# Binding along the strand of a Streptomyces regulator

An arginine sits in a short loop of the target, where a helix gives way to a largely hydrophobic strand. The target is a helix-turn-helix transcriptional regulator from Streptomyces, possibly a single domain of it. All structures and effects on binding described here came from computation, not experiment.

Target: MTDDLQAALRLEVRACLKVAGLSQAEAAQTLGISTKHMSQMLTGRAPMSIAWADRITRLTGRELLIASRFGPEAPA

Starting minibinder: MRPFARTFEVDGNVFVVGRYPTPEEARRFVDYFRAVADEGPYSYSIFHRGRLRRFSTARAALAALERLVRRAERRAA

A model of the two together, with the target as the first chain:
């Protein structure tokens, strides 16, 4: 996962939380993780997986959508 | 104020990242991806609702996204 994708996921998740008025602590408690872990994902101190971004986004009533074009594929 | 989707390219791979579920958001997402999906020696994927789906043609990927648009429109109607 690239740094650009990580940054995009953080931006989307942070925007969703703001619009919904959902705090980091509330999101963390609902998902069963520490507030520290949530904060680290949102600030970039811990990786934010696509799965985590999806879970957090869904707390706000939204769904993460990613469409990709890869290529060409070339095995080494 | 923030865009519903953003498009970027990394090492020749193109990504459209956005939010769903309004019909307007879904339609704009499809439009963004159609602009860059071009048929070619590419593979395509869609992540939605915890699942990654793969496609061998841009047409198939776009058809899947169109179904999401229709679902959003039905929900709003």
């Amino acid at each position: 996962m690239t740094d650009d994708l990580q940054a995009a996921l953080r931006l989307e998740v942070r925007a969703c939380l703001k619009v919904a008025g959902l705090s980091q602590a509330e999101a963390a408690q609902t998902l069963g993780i520490s507030t520290k872990h949530m904060s680290q994902m949102l600030t970039g101190r811990a990786p934010m997986s696509i799965a985590w971004a999806d879970r957090i986004t869904r707390l706000t009533g939204r769904e993460l959508l990613i469409a990709s074009r890869f290529g060409p594929e070339a095995p080494a | 104020m923030r865009p519903f989707a953003r498009t970027f390219e990394v090492d020749g791979n193109v990504f459209v990242v956005g939010r769903y579920p309004t019909p307007e958001e879904a339609r704009r997402f499809v439009d963004y991806f159609r602009a860059v999906a071009d048929e070619g020696p590419y593979s395509y994927s869609i992540f939605h609702r915890g699942r990654l789906r793969r496609f061998s043609t841009a047409r198939a990927a776009l058809a899947a996204l169109e179904r999401l648009v229709r679902r959003a429109e039905r929900r709003a109607a």

In the starting model, two binder strands paired with the target strand running from Glu63 to Phe70, just beyond that arginine, Arg62. Each candidate added a mutation to the best design so far, the incumbent, and was compared with it.

## The target strand and its ends

Leu65Phe, in the binder's second helix, made the modelled interface deteriorate sharply. The leucine had rested against the target's own Leu65, and with phenylalanine no reliable binding arrangement emerged. The rigid ring may have been too bulky there.

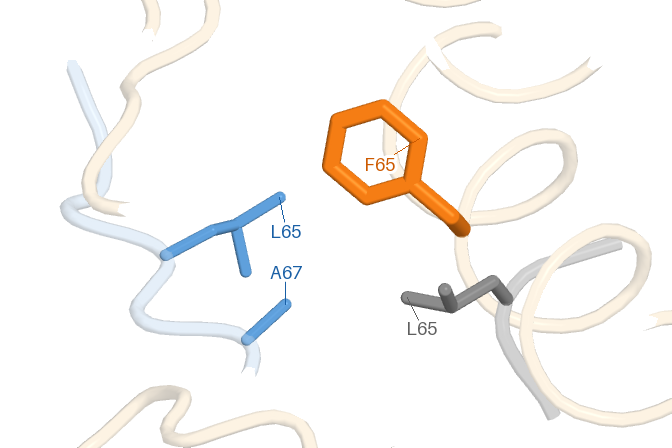
Leu65Phe (old side chain gray, new orange) beside target Leu65 and Ala67 (blue). Throughout, dashed lines are the polar contacts of just the one model drawn; the discussion ignores those that don't recur across predictions.

With Tyr44Asp, in the third binder strand, the modelled interface also deteriorated greatly. Tyrosine had lain against target Arg69, whereas the aspartate candidate could not be placed with confidence. A complementary charge was apparently no substitute for a broad aromatic surface.

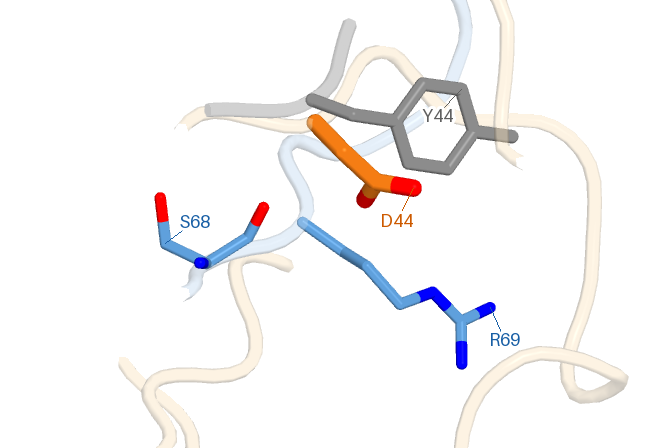
Tyr44Asp with target Ser68 and Arg69.

Glu25Arg, in the binder's first helix, left the modelled interface essentially unchanged. The glutamate had only grazed target Arg62. Arginine put a like charge beside it, and binder Phe47 lost contact with target Leu64, neither at any evident cost.

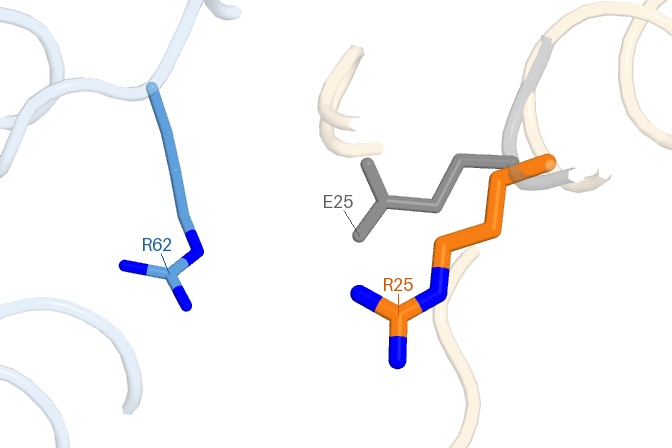
Glu25Arg with target Arg62.

A large deterioration of the modelled interface followed Pro41Val, in a binder loop. Proline had packed against target Pro72, but valine yielded no dependable pose. The contacts did not reveal why.

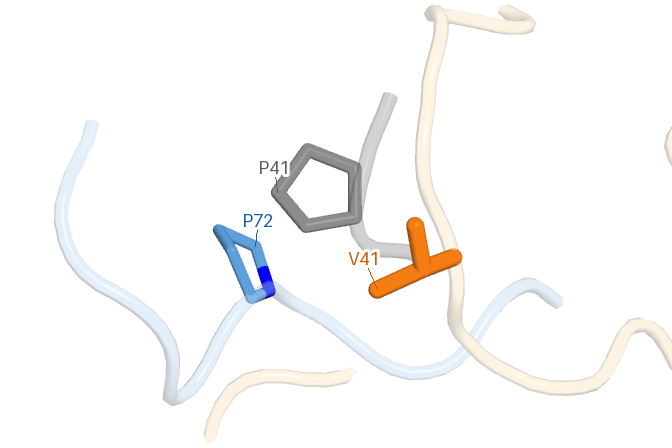
Pro41Val with target Pro72.

The modelled interface deteriorated severely with Phe29Trp, in the first binder helix. Phenylalanine had covered target Leu65, Ile66 and Ala67. The candidate's placement was uncertain, perhaps because the larger indole did not fit between helix and strand.

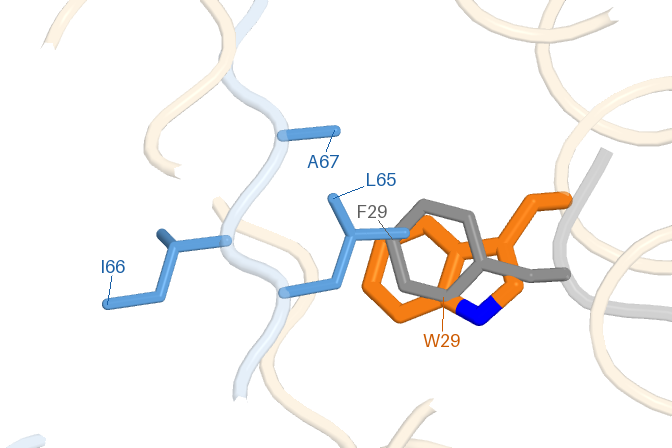
Phe29Trp with target Leu65, Ile66 and Ala67.

## The binder's loops and second strand

Gly50Glu, in the loop after the third binder strand, made little difference to the modelled interface. The backbone hydrogen bond to target Asp54 persisted, and binder Val17 reached target Ala8. Glutamate formed a salt bridge with target Arg58 but also approached the negative Asp54, so attraction and repulsion may have cancelled.

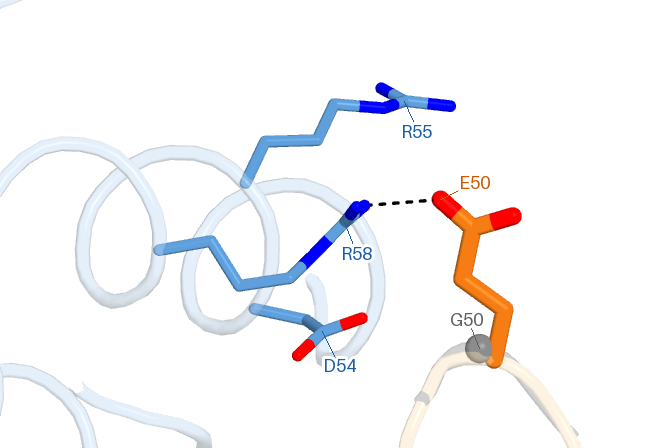
Gly50Glu with target Asp54, Arg55 and Arg58.

Val16Phe, in the second binder strand, caused the modelled interface to deteriorate heavily. Valine had shared a backbone hydrogen bond with target Ala67, and no trustworthy complex was predicted after its replacement. Phenylalanine can make the same bond, so its bulk was the likelier problem.

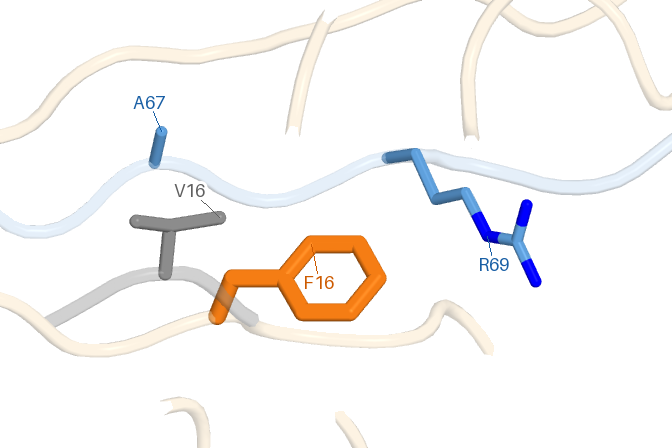
Val16Phe with target Ala67 and Arg69.

The modelled interface held steady with the binder loop mutation Arg49Ala. Arginine had packed against target Glu63 while lying near the like charge of Arg58; alanine merely brushed Asp54, Arg58 and Leu64. Relief from repulsion possibly offset the lost packing.

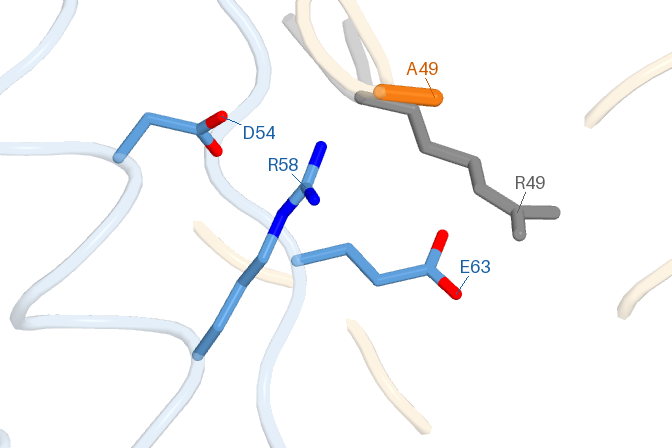
Arg49Ala with target Asp54, Arg58 and Glu63.

Under Tyr20Arg, in the second binder strand, the modelled interface deteriorated drastically. Tyrosine had paired with the backbone of target Glu63 and packed against Leu65, while arginine gave no convincing pose. A flexible, charged side chain was probably a poor cover for that leucine.

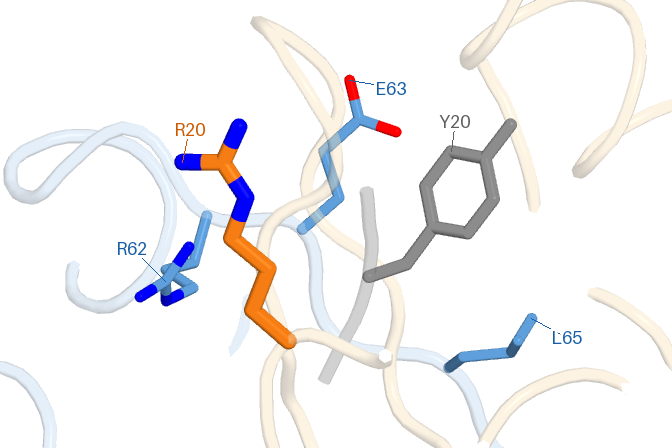
Tyr20Arg, laid onto the earlier design's pose, with target Arg62, Glu63 and Leu65.

Pro41Arg had no appreciable effect on the modelled interface. This binder position exchanged packing on target Pro72 for a backbone hydrogen bond with Glu73. Proline was therefore dispensable, and the earlier result may have reflected how the branched valine constrained the loop.

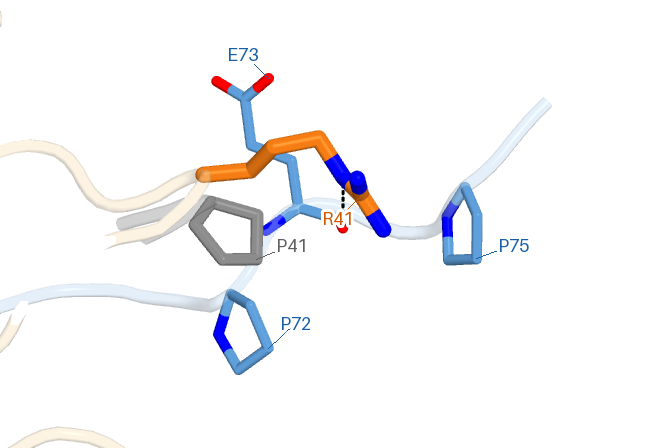
Pro41Arg with target Pro72, Glu73 and Pro75.

## Around target Arg62

Arg19Ala, in the second binder strand, improved the modelled interface and became the incumbent. Arginine had formed a salt bridge with target Glu12 and touched Cys16, but had pressed against the equally positive Arg62. Alanine still packed on Arg62 and added a hydrogen bond to it through the binder backbone, while binder Pro3 met target Ala15. Removing the repulsion and bulk seemingly outweighed losing the salt bridge.

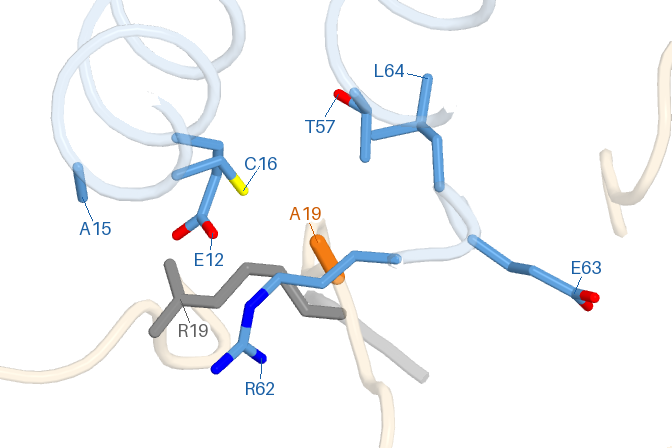
Arg19Ala with target residues including Glu12, Cys16, Thr57 and Arg62.

Adding Pro21Ala, in the adjoining binder loop, improved the modelled interface greatly, and this double mutant took over as incumbent. Alanine touched target Arg62 as proline had, but the neighbouring contacts shifted. Binder Ala19 now packed against target Glu12 and Thr57 and hydrogen-bonded to Glu12 through its backbone. Binder His48 lost its hydrogen bond and packing with target Glu63, and Arg49 its packing there. Freed from the proline ring, the backbone may have settled better against the target.

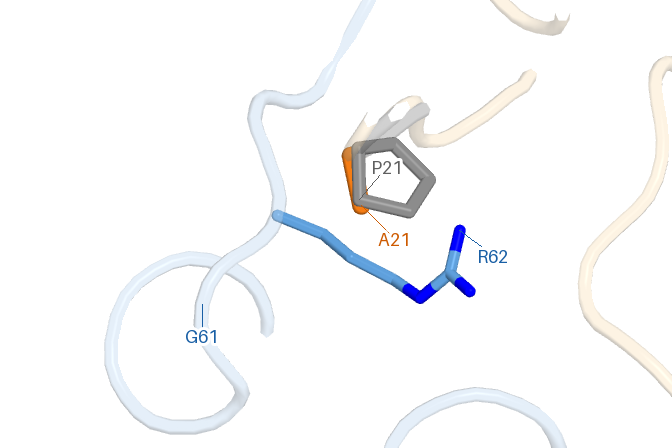
Pro21Ala with target Gly61 and Arg62.

Ala19Val left the modelled interface about level with the new incumbent's. Valine added packing on target Cys16, Glu63 and Leu64, and binder Val17 reached target Ala8, but position 19 lost its Glu12 contacts and its hydrogen bond to Arg62. Target Arg62 also lost packing from binder Pro3 and Ala21 and a salt bridge with Glu25. Gains and losses appeared to balance, and alanine was kept.

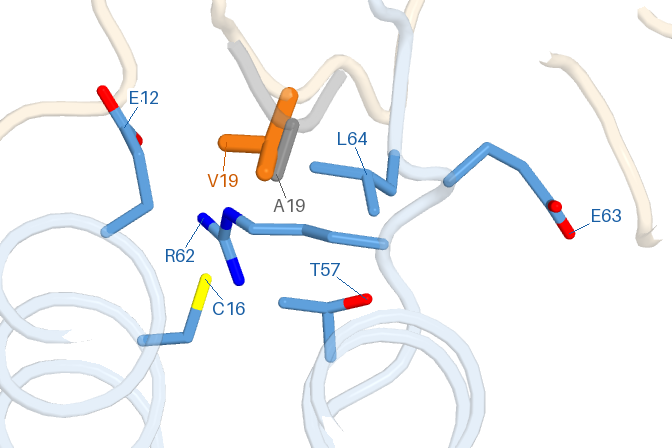
Ala19Val with target Glu12, Cys16, Thr57, Arg62, Glu63 and Leu64.

## The target strand and neighbouring helices

Phe33Tyr, in the first binder helix, neither improved the modelled interface nor made it deteriorate appreciably. The ring still lay on target Ala67 and Ser68, and the new hydroxyl bonded to the Ser68 backbone. That bond may only have repaid the cost of shedding water.

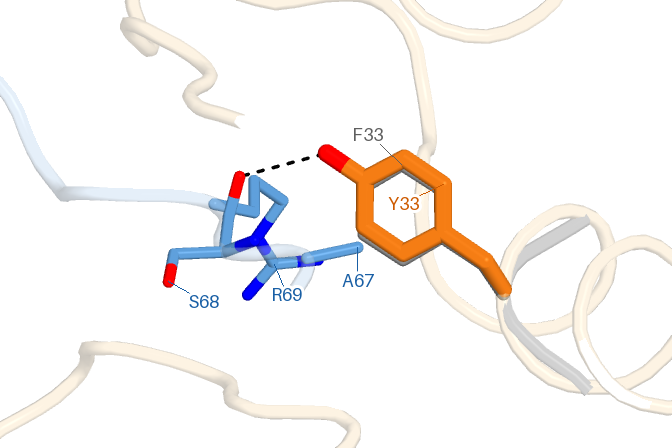
Phe33Tyr with target Ala67, Ser68 and Arg69.

The modelled interface was similarly indifferent to Ser45Ala, in the third binder strand. Backbone pairing with target Ser68 survived, suggesting that the hydroxyl was unnecessary. Elsewhere, binder Arg2 formed a salt bridge with target Glu12 but came near Arg62, on which binder Pro3 no longer packed.

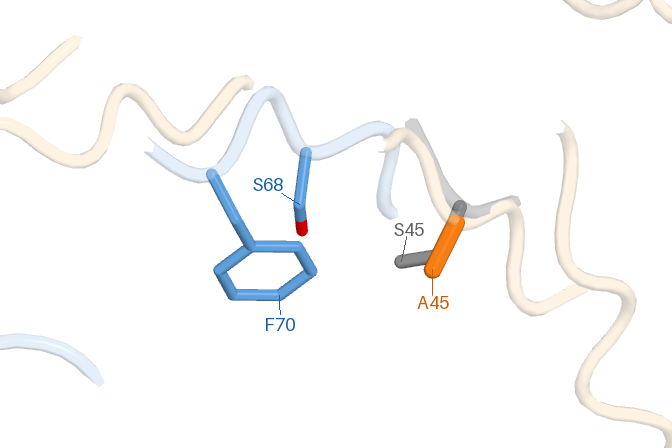
Ser45Ala with target Ser68 and Phe70.

Phe47Trp, in the same binder strand, produced no clear change in the modelled interface. Tryptophan kept the packing on target Ile50, Asp54 and Leu64 and the backbone bond with Ile66, though it stopped packing on Ile66. Binder His48 and Leu65 regained contact with target Glu63 and Leu65, respectively. This site evidently had room for a larger ring.

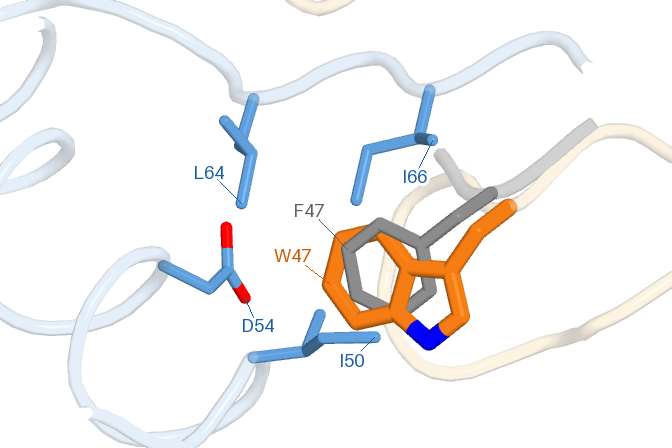
Phe47Trp with target Ile50, Asp54, Leu64 and Ile66.

With Phe4Arg, in the binder's N-terminal loop, the modelled interface improved, and the candidate replaced the incumbent. Phenylalanine had scarcely reached target Glu12, whereas the arginine's backbone hydrogen-bonded to it. A positive residue might suit this acidic neighbour, but it formed no salt bridge, so the role of charge remained uncertain.

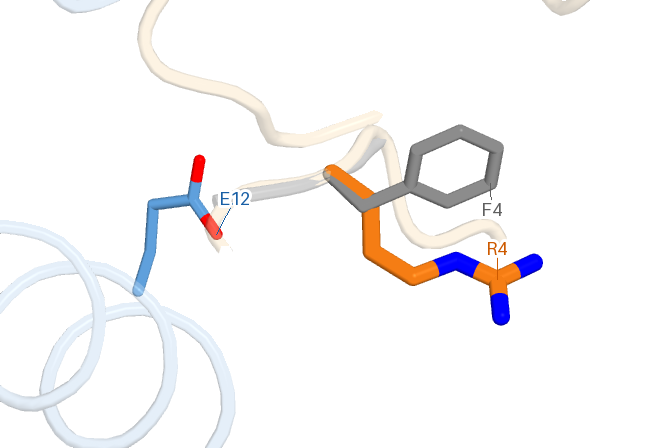
Phe4Arg with target Glu12.

## The whole interface

The best design combined Arg19Ala, Pro21Ala and Phe4Arg. Its modelled interface was confidently predicted and greatly improved over the start.

Final minibinder: MRPRARTFEVDGNVFVVGAYATPEEARRFVDYFRAVADEGPYSYSIFHRGRLRRFSTARAALAALERLVRRAERRAA

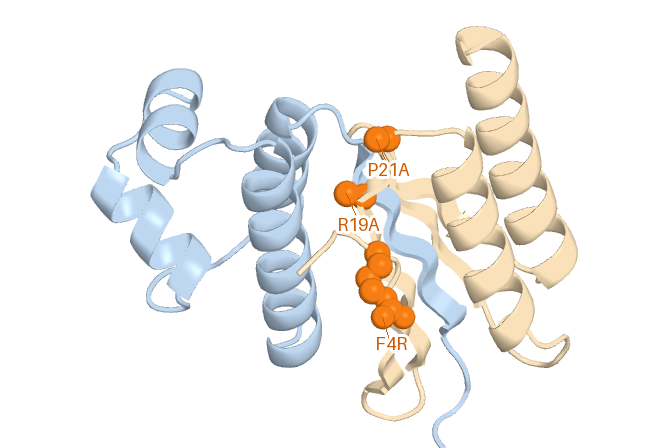
The final complex, with the target pale blue, the binder pale orange and the side chains that differ from the start as orange spheres.

The predictions favoured a binder that pairs with both edges of the target strand, through positions 14, 16, 18 and 20 on one side and 43, 45 and 47 on the other. They favoured retaining close-fitting hydrophobic side chains at binder Val16, Phe29 and Leu65, and aromatic rings at Tyr20 and Tyr44, against target Leu65 and Arg69 respectively. Binder position 33 accepted phenylalanine or tyrosine, and position 47 phenylalanine or tryptophan.

Near target Arg62 and Glu12, the models preferred a small, uncharged residue at binder position 19, alanine over proline at 21, and arginine over phenylalanine at 4. Charge changes at binder positions 25, 49 and 50 brought no predicted gain. The choices to avoid, on these predictions, were extra bulk at 16, 29 and 65, a charged replacement for the tyrosine at 20 or 44, valine at 41, and arginine at 19 crowding the target's Arg62.